How does an antibody grip a surface that offers so little to bury? This site on the BclA C-terminal domain-containing protein of the Bacillus cereus group is mostly loops, rich in glycine, alanine and serine, with a few acidic side chains and one phenylalanine. Our binder is an antibody Fv.

The target: MNPATVQVADGNAVPLTFNSVINGTAISHTPGSTNITLAPNQTYYAFYEASSNLGFADQGTAILQLELNGSLLNGSQSEVNLSQTATNFPPDFTRLSLSSGAVFNTGAGTNTLTLVNASGHAIDVEGANINIIKLQ

The starting design: VH: EVQLVESGGGLVQPGGSLRLSCAASGFTFSSYWMSWVRQAPGKGLEWVSLISRNSDRIYYADSVKGRFTISRDNSKNTLYLQMNSLRAEDTAVYYCAREEKGDVNIGLDVWGQGTLVTVSS VL: DIQMTQSPSSLSASVGDRVTITCQASQDIGDYLNWYQQKPGKAPKLLIYDATTLQTGVPSRFSGSGSGTDFTFTISSLQPEDIATYYCQQDAFVEYTFGQGTKVEIK

This is the structural model for those sequences.
């Protein structure tokens, strides 16, 4: 979880500054890290939610996605778009909600899960949170 | 030692094709995003293309879209640039450069020595 | 399309002088501004990233400042080995753009 606003460059991961709840050892995360470590050969459900603006762009697309070992988890991409027709608001008051999730398997060896900006430009992310459940 | 070495430059006629290679050593190539950057003789730097670590995101400068194709082979630690429909304005030294993505944004921290491409009749 | 405008295009200074180069972005790019040094016949070398952070191994006489649209690169005491062309570059947007370059020479 990261309750603050953080600026994230394209291709970089959202840092999570606080661990709300961690049960067992199959999921681990160091506060302040972008990386979530998952046990090998398990099945997980992960869901995230965040608010974002377009960073320095007044219009266009903000995209977040889950990546496992740097590769997109299919179905985990979320996208919002702000069209040029919105002319009467300050950029810092326009926040767009981004959420998605995936069910996936981890492989043998190291498994690192990240929430990544895939927008093609820097964006501001606020209130990022991720929920992960190991499934039987 | 971290190293990038470009090859495949040469003289080519307008409309021709050329393929550049960039061999990486001394680091985990598959962990880095890679760019091509060019510099025309006596001119400044111009970014050309960017590819993510697993090739799932690819970007081009408008000046080369539809003519150039970036690719990589992580099993060979090699980055490629296929250049088609070459024009005189593509004459430049072509550099490959790496970029770390993660929790910091560092820019292009390692560059190769460059390979010269000359497009003339 | 983010235009990066450097000033001056060239300068000459004496060893020990303070050298200042400016870079102006055509729109707000936050702190996503890098500085590169290119010596004649050589590849560019990253000196500064995120506007102010020195790359590992870069001498402390180099510094960067600014945010938003206006950025400054400073060499506090020019050395003979600092003869080079210096480039700013934005990476707030993937279509990365460089300034035109500033050629620094010794008087």
């Amino acid at each position: 979880m990261n309750p603050a606003t953080v600026q994230v460059a394209d291709g970089n991961a959202v840092p999570l500054t606080f661990n709300s709840v961690i049960n067992g050892t199959a999921i681990s995360h160091t506060p302040g890290s972008t990386n979530i470590t998952l046990a090998p050969n398990q099945t997980y459900y992960a869901f995230y939610e965040a608010s974002s603006n377009l960073g320095f762009a007044d219009q266009g697309t903000a995209i977040l996605q889950l990546e496992l070992n740097g590769s997109l988890l299919n179905g985990s991409q979320s996208e919002v778009n702000l069209s040029q027709t919105a002319t009467n608001f300050p950029p810092d008051f326009t926040r767009l909600s981004l959420s998605s999730g995936a069910v996936f398997n981890t492989g043998a060896g190291t498994n690192t899960l990240t929430l990544v900006n895939a927008s093609g430009h820097a964006i501001d992310v606020e209130g990022a949170n991720i929920n992960i459940i190991k499934l039987q | 030692e971290v190293q990038l070495v470009e090859s495949g430059g040469g003289l080519v006629q307008p409309g021709g094709s050329l393929r550049l290679s960039c061999a990486a050593s001394g680091f985990t190539f598959s962990s880095y995003w890679m760019s091509w950057v060019r510099q025309a003789p006596g001119k400044g730097l111009e970014w050309v293309s960017l590819i993510s670590r697993n090739s799932d995101r690819i970007y081009y400068a408008d000046s080369v879209k539809g003519r150039f194709t970036i690719s990589r082979d992580n099993s060979k630690n090699t980055l490629y640039l296929q250049m088609n429909s070459l024009r005189a304005e593509d004459t430049a030294v072509y550099y490959c450069a790496r970029e770390e993505k993660g929790d910091v944004n560092i820019g292009l921290d390692v560059w190769g020595q460059g390979t010269l491409v000359t497009v003339s009749s | 399309d983010i235009q990066m405008t450097q000033s001056p295009s060239s300068l000459s200074a004496s060893v020990g002088d303070r050298v200042t180069i400016t870079c102006q972005a055509s729109q707000d790019i936050g702190d996503y501004l890098n500085w590169y040094q290119q010596k004649p016949g050589k590849a560019p070398k990253l000196l500064i990233y995120d506007a102010t952070t020195l790359q590992t191994g870069v001498p402390s006489r180099f510094s960067g400042s600014g945010s938003g649209t206006d950025f400054t690169f400073t060499i506090s005491s020019l050395q003979p080995e600092d003869i080079a062309t210096y480039y700013c570059q934005q990476d707030a947007f993937v279509e990365y753009t460089f300034g035109q370059g500033t050629k620094v020479e010794i008087k």

The prefixes H: and L: mark the binder's heavy and light chains, each numbered sequentially, and residues without a prefix belong to the target. Every structure and binding effect here is a computed prediction, and nothing has been measured.

At the outset, CDR-H2 pairs H:R53 with E67 and H:R57 with D10. CDR-H3 follows the loop from A9 to A13, while CDR-L1 and CDR-L3 gather around F56 and the stretch from G120 to A122.

We begin with H:K101E+H:G102V+L:G30L+L:V94L. In CDR-H3, H:K101 hydrogen-bonds to the D10 backbone and touches G11, while H:G102 bonds through its backbone to N12 and A13. L:G30 grazes F56, and L:V94 rests on D10 and G120, sharing a backbone hydrogen bond with the latter. As a result of these substitutions, much predicted affinity is lost. No reliable pose emerges. An acid near D10 and bulk replacing glycine are plausible causes, but we cannot separate them.

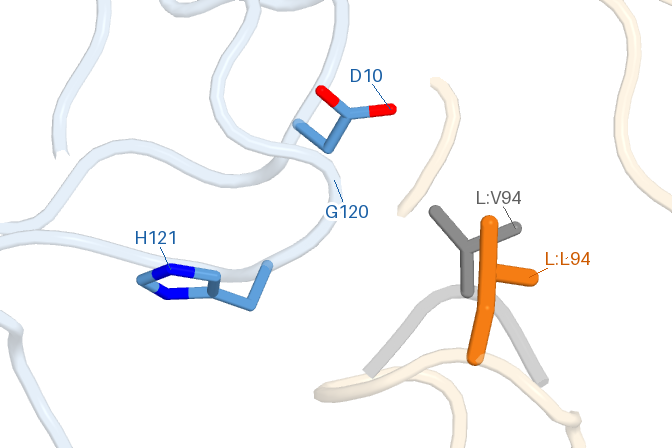
L:V94L overlaid on the earlier pose near D10, G120 and H121, with the old side chain gray, the new one orange and target residues blue. In every panel, a dashed line is a polar contact in that particular model; the text goes by what most predictions agree on, which may be fewer bonds.

Next comes L:I29K, at a CDR-L1 residue that only brushes F56. The model expects binding to fall. The lysine gains a hydrogen bond to the F56 backbone, but L:Y32 and L:A92 lose their packing against F56, and H:Y59 leaves G120. The new bond apparently fails to repay those losses.

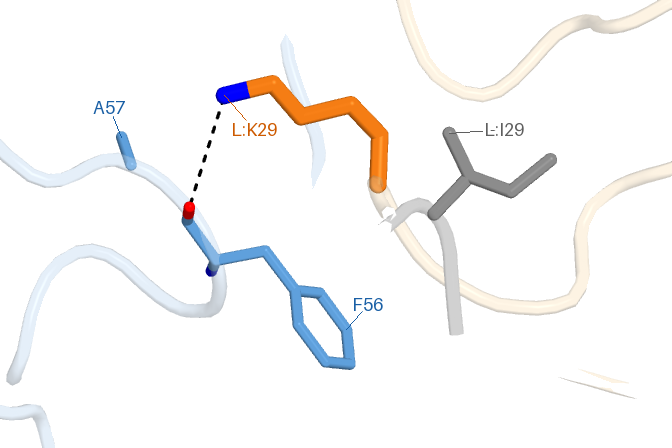
L:I29K beside F56 and A57.

Staying in CDR-L1, consider L:D28I+L:Y32E. L:D28 lies against F56, and the L:Y32 ring covers Q7, A9, F56 and A122. Set against the current lead, still our starting design, this variant is predicted to be far inferior. Its placement is uncertain. Putting a charge on a largely nonpolar patch probably hurts, though either substitution could be responsible.

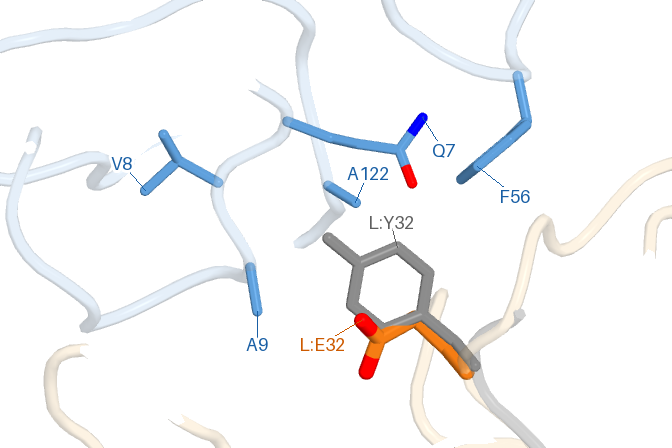
L:Y32E overlaid on the earlier pose, with Q7, V8, A9, F56 and A122.

Now take H:D56T+H:R57S+H:V104I+L:D28S. H:D56 sits near the like-charged E67, and H:R57 forms a salt bridge with D10 while leaning on A118. H:V104 skims N12, and L:D28 contacts F56. For this variant, the computed strength of binding shrinks sharply. There is no dependable structure, but any relief of repulsion may be outweighed by losing the salt bridge or the light-chain aspartate.

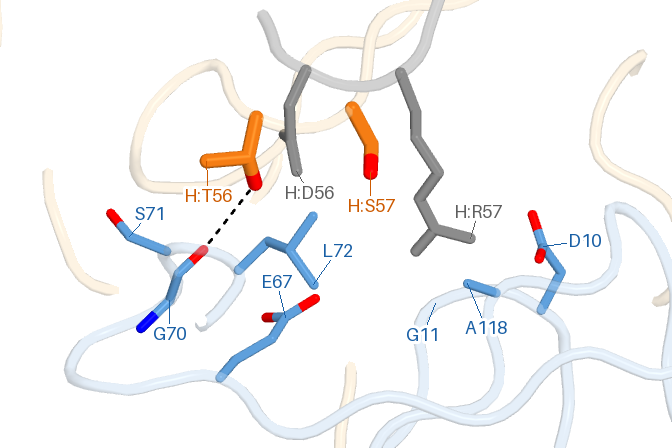
H:R57S+H:D56T near D10, E67 and A118.

L:D28E lengthens that same aspartate beside F56 by one methylene. This is expected to strengthen the complex, and the variant becomes the current lead. The glutamate still lies against F56. It may offer better reach with the same charge, but the contacts do not explain the gain.

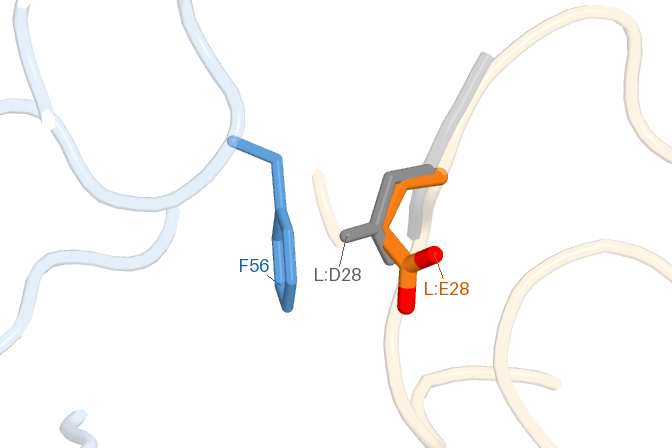
L:D28E next to F56.

In CDR-L3, L:F93R replaces a ring that nestles against F56, A57 and H121. As a result, predicted affinity is lost. The arginine keeps only H121, L:Q27 loses a hydrogen bond to the F56 backbone, and L:V94 loses its packing on D10 and G120. In this setting, arginine seems to give up aromatic contact without finding a charged partner.

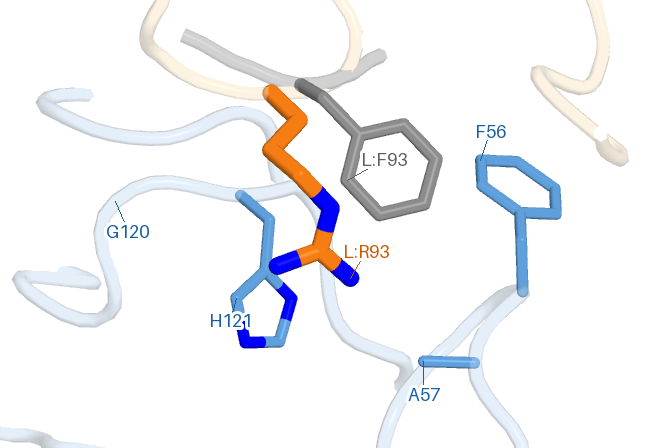
L:F93R among F56, A57, G120 and H121.

H:Y59F+L:Y32F removes two hydroxyls, one from the CDR-H2 ring on G120 and one from the ring over Q7, A9, F56 and A122. The model expects binding to rise, and both substitutions join the current lead. L:F32 keeps those neighbors, whereas H:F59 merely grazes D10. Elsewhere, H:D103 meets T34, and H:V104 loses a backbone hydrogen bond to N12. A less polar ring may suit the light-chain patch, but neither substitution is tested alone.

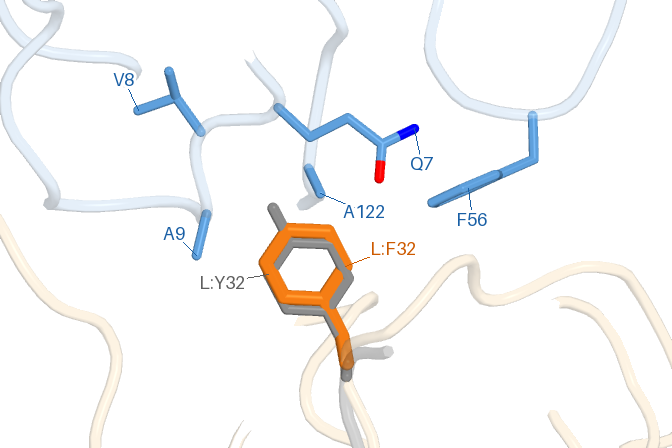
L:Y32F with Q7, V8, A9, F56 and A122.

We turn to H:N54Y+H:V104K+L:I29K+L:F93R. In the current lead, H:N54 hydrogen-bonds to S71, H:V104 skims N12, L:I29 brushes F56, and L:F93 contacts F56 and H121. Compared with that lead, the variant's predicted binding is superior, so all four are carried forward.

H:Y54 lies across G70 and S71, H:K104 bonds to N12 through its backbone, and L:K29 lightly touches F56 and A122. L:R93 now forms a salt bridge with D58 and rests against Q59 and H121. L:D31 gains hydrogen bonds and packing with Q7, while L:E28 and L:F32 ease off F56 and L:V94 leaves D10. Both light-chain substitutions were unfavorable alone in earlier designs, so context evidently matters. The light chain may have resettled toward polar partners, though no single substitution can take the credit.

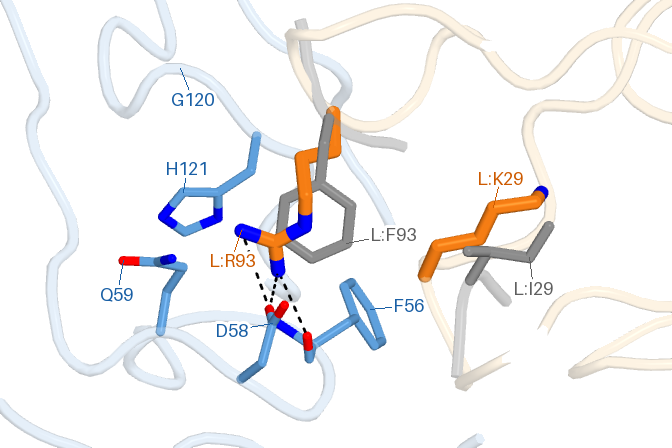
L:F93R+L:I29K with F56, D58, Q59, G120 and H121.

H:R57Y+L:D91Y introduces two rings. H:R57 bridges to D10 and both touches A118 and bonds to its backbone, while L:D91 in CDR-L3 barely reaches A9. For this variant, modelled binding strength shrinks greatly. No convincing pose is found. Tyrosine cannot replace the charge pairing with D10, and the other ring might add crowding.

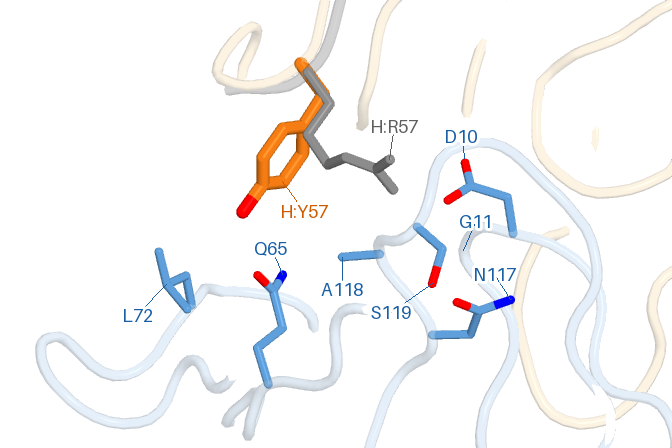
H:R57Y overlaid on the earlier pose near D10, N117, A118 and S119.

H:N105F changes a CDR-H3 residue that sits against A9. It is expected to weaken the complex severely. The binder cannot be placed reliably, perhaps because this spot has room for a small amide but not a phenyl ring.

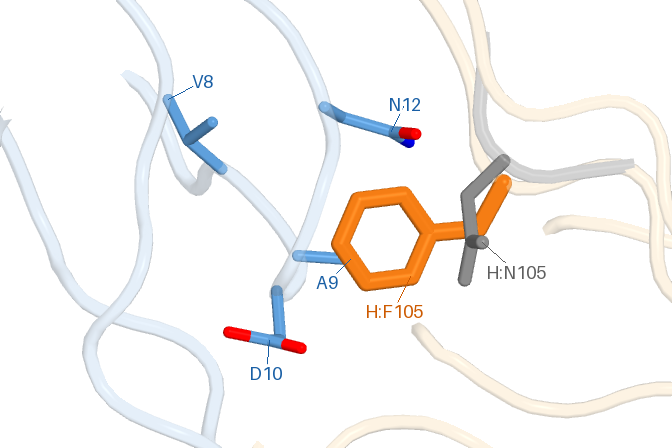
H:N105F overlaid on the earlier pose, with V8, A9, D10 and N12.

Consider H:R57P+H:G102K+L:D31E+L:R93N. The original residues hold, respectively, D10 and A118, N12 and A13, Q7, and D58 with Q59 and H121. With these substitutions, a great deal of predicted affinity is lost. The pose is unresolved. Both arginines' salt bridges become impossible and the CDR-H3 glycine gains a side chain, so several explanations compete.

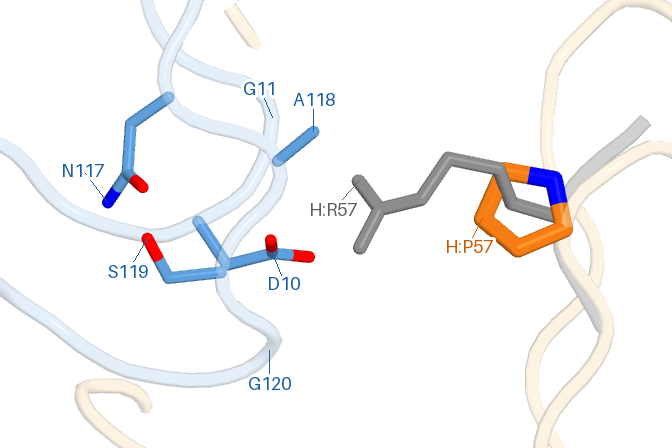
H:R57P overlaid on the earlier pose near D10, G11 and A118.

In H:E100D+H:K101G+H:K104I+L:V94P, H:E100 starts out grazing N12 and H:K101 engaging D10 and G11. H:K104 and L:V94 make backbone hydrogen bonds to N12 and G120, respectively. The model expects binding to fall steeply. It offers no trustworthy arrangement. Glycine removes the lysine's reach and proline lacks a backbone NH, and either could contribute.

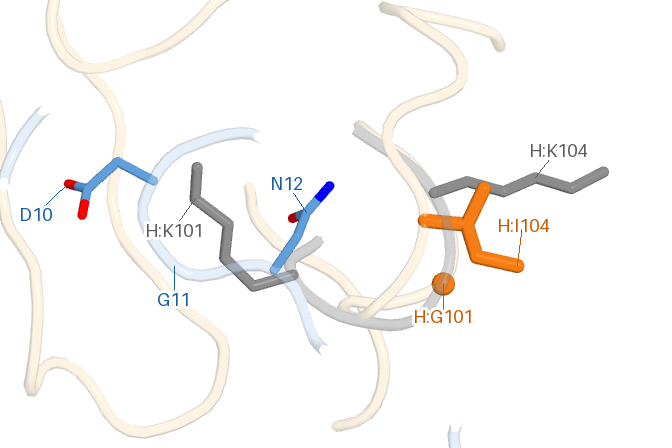
H:K104I+H:K101G beside D10, G11 and N12.

L:G30E adds an acidic side chain in CDR-L1, where glycine lightly touches Q7 and F56. Against the current lead, predicted binding is far inferior. No clear pose results. The loop may need glycine's small size or its unusual backbone freedom.

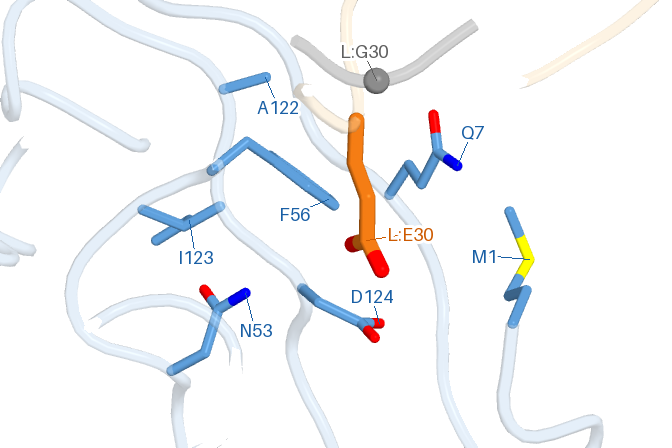
L:G30E overlaid on the earlier pose near Q7, F56, A122 and D124.

L:G30N+L:F32Y puts a neutral side chain at that glycine and restores the hydroxyl to the ring now covering Q7, V8, A9 and A122. Computed binding strength shrinks drastically. Again the placement is unreliable. Tyrosine was compatible with earlier poses, whereas every variant replacing L:G30 has fared badly, so suspicion falls on the asparagine, without proof.

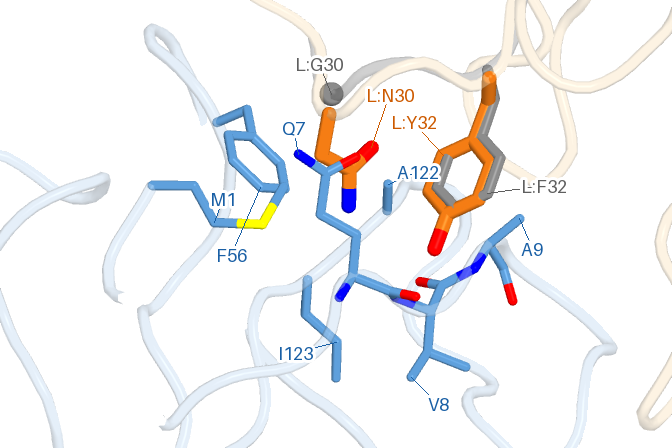
L:F32Y+L:G30N overlaid on the earlier pose near Q7, V8, A9, F56 and A122.

H:K101N shortens and neutralizes the residue that bonds to the D10 backbone and touches G11. This is expected to weaken the complex greatly. No credible pose remains. Together with the glutamate and glycine variants, this suggests that length and positive charge matter beside this acidic loop.

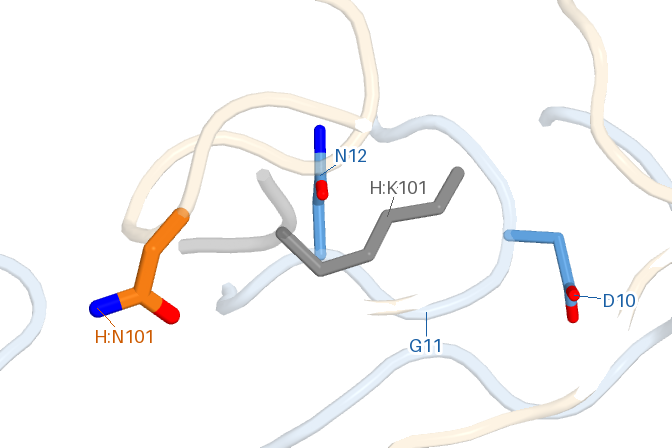
H:K101N overlaid on the earlier pose, with D10, G11 and N12.

L:E28I replaces a glutamate that by now only brushes F56 and A57. As a result, predicted affinity drops a long way. The model cannot settle on a pose, and such faint contacts do not explain why. Since the earlier isoleucine and serine variants also fared badly, an acid here may support the loop itself.

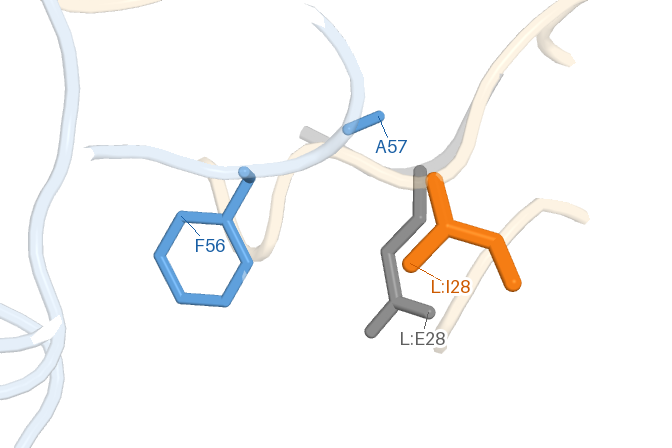
L:E28I overlaid on the earlier pose beside F56 and A57.

The best design overall is therefore H:N54Y+H:Y59F+H:V104K+L:D28E+L:I29K+L:Y32F+L:F93R. It is predicted to bind far better than the start, with a confidently modelled interface.

Its sequence: VH: EVQLVESGGGLVQPGGSLRLSCAASGFTFSSYWMSWVRQAPGKGLEWVSLISRYSDRIFYADSVKGRFTISRDNSKNTLYLQMNSLRAEDTAVYYCAREEKGDKNIGLDVWGQGTLVTVSS VL: DIQMTQSPSSLSASVGDRVTITCQASQEKGDFLNWYQQKPGKAPKLLIYDATTLQTGVPSRFSGSGSGTDFTFTISSLQPEDIATYYCQQDARVEYTFGQGTKVEIK

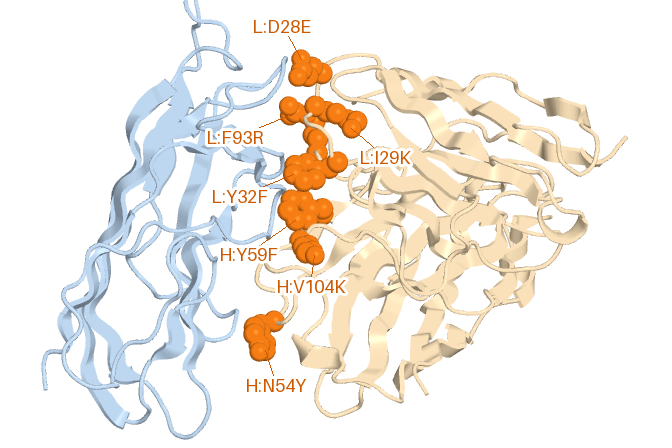
The whole final complex, with the target pale blue, the binder pale orange and side chains that differ from the start as orange spheres.

So what does this target want? The predictions favor long, positive side chains facing its acidic loops and strand: H:R57 and H:K101 at D10, H:R53 at E67 (never varied), and L:R93 at D58, the last only alongside its companion substitutions. They favor rings over small residues, with L:F32 on the Q7 to A9 stretch and A122, and H:Y54 on G70 and S71, although both arrived in combinations. Hydrogen bonds complete the grip, from L:D31 to Q7 and from the backbones of H:G102, H:K104, L:A92 and L:V94 to N12, A13, G120 and A122.

The predictions also favor an acid at L:28, preferably glutamate, a compact residue at H:105, and glycine at L:30 and probably H:102. They argue against adding bulk at those last three positions, removing positive charge near D10, or assuming that a residue with little contact is free to change.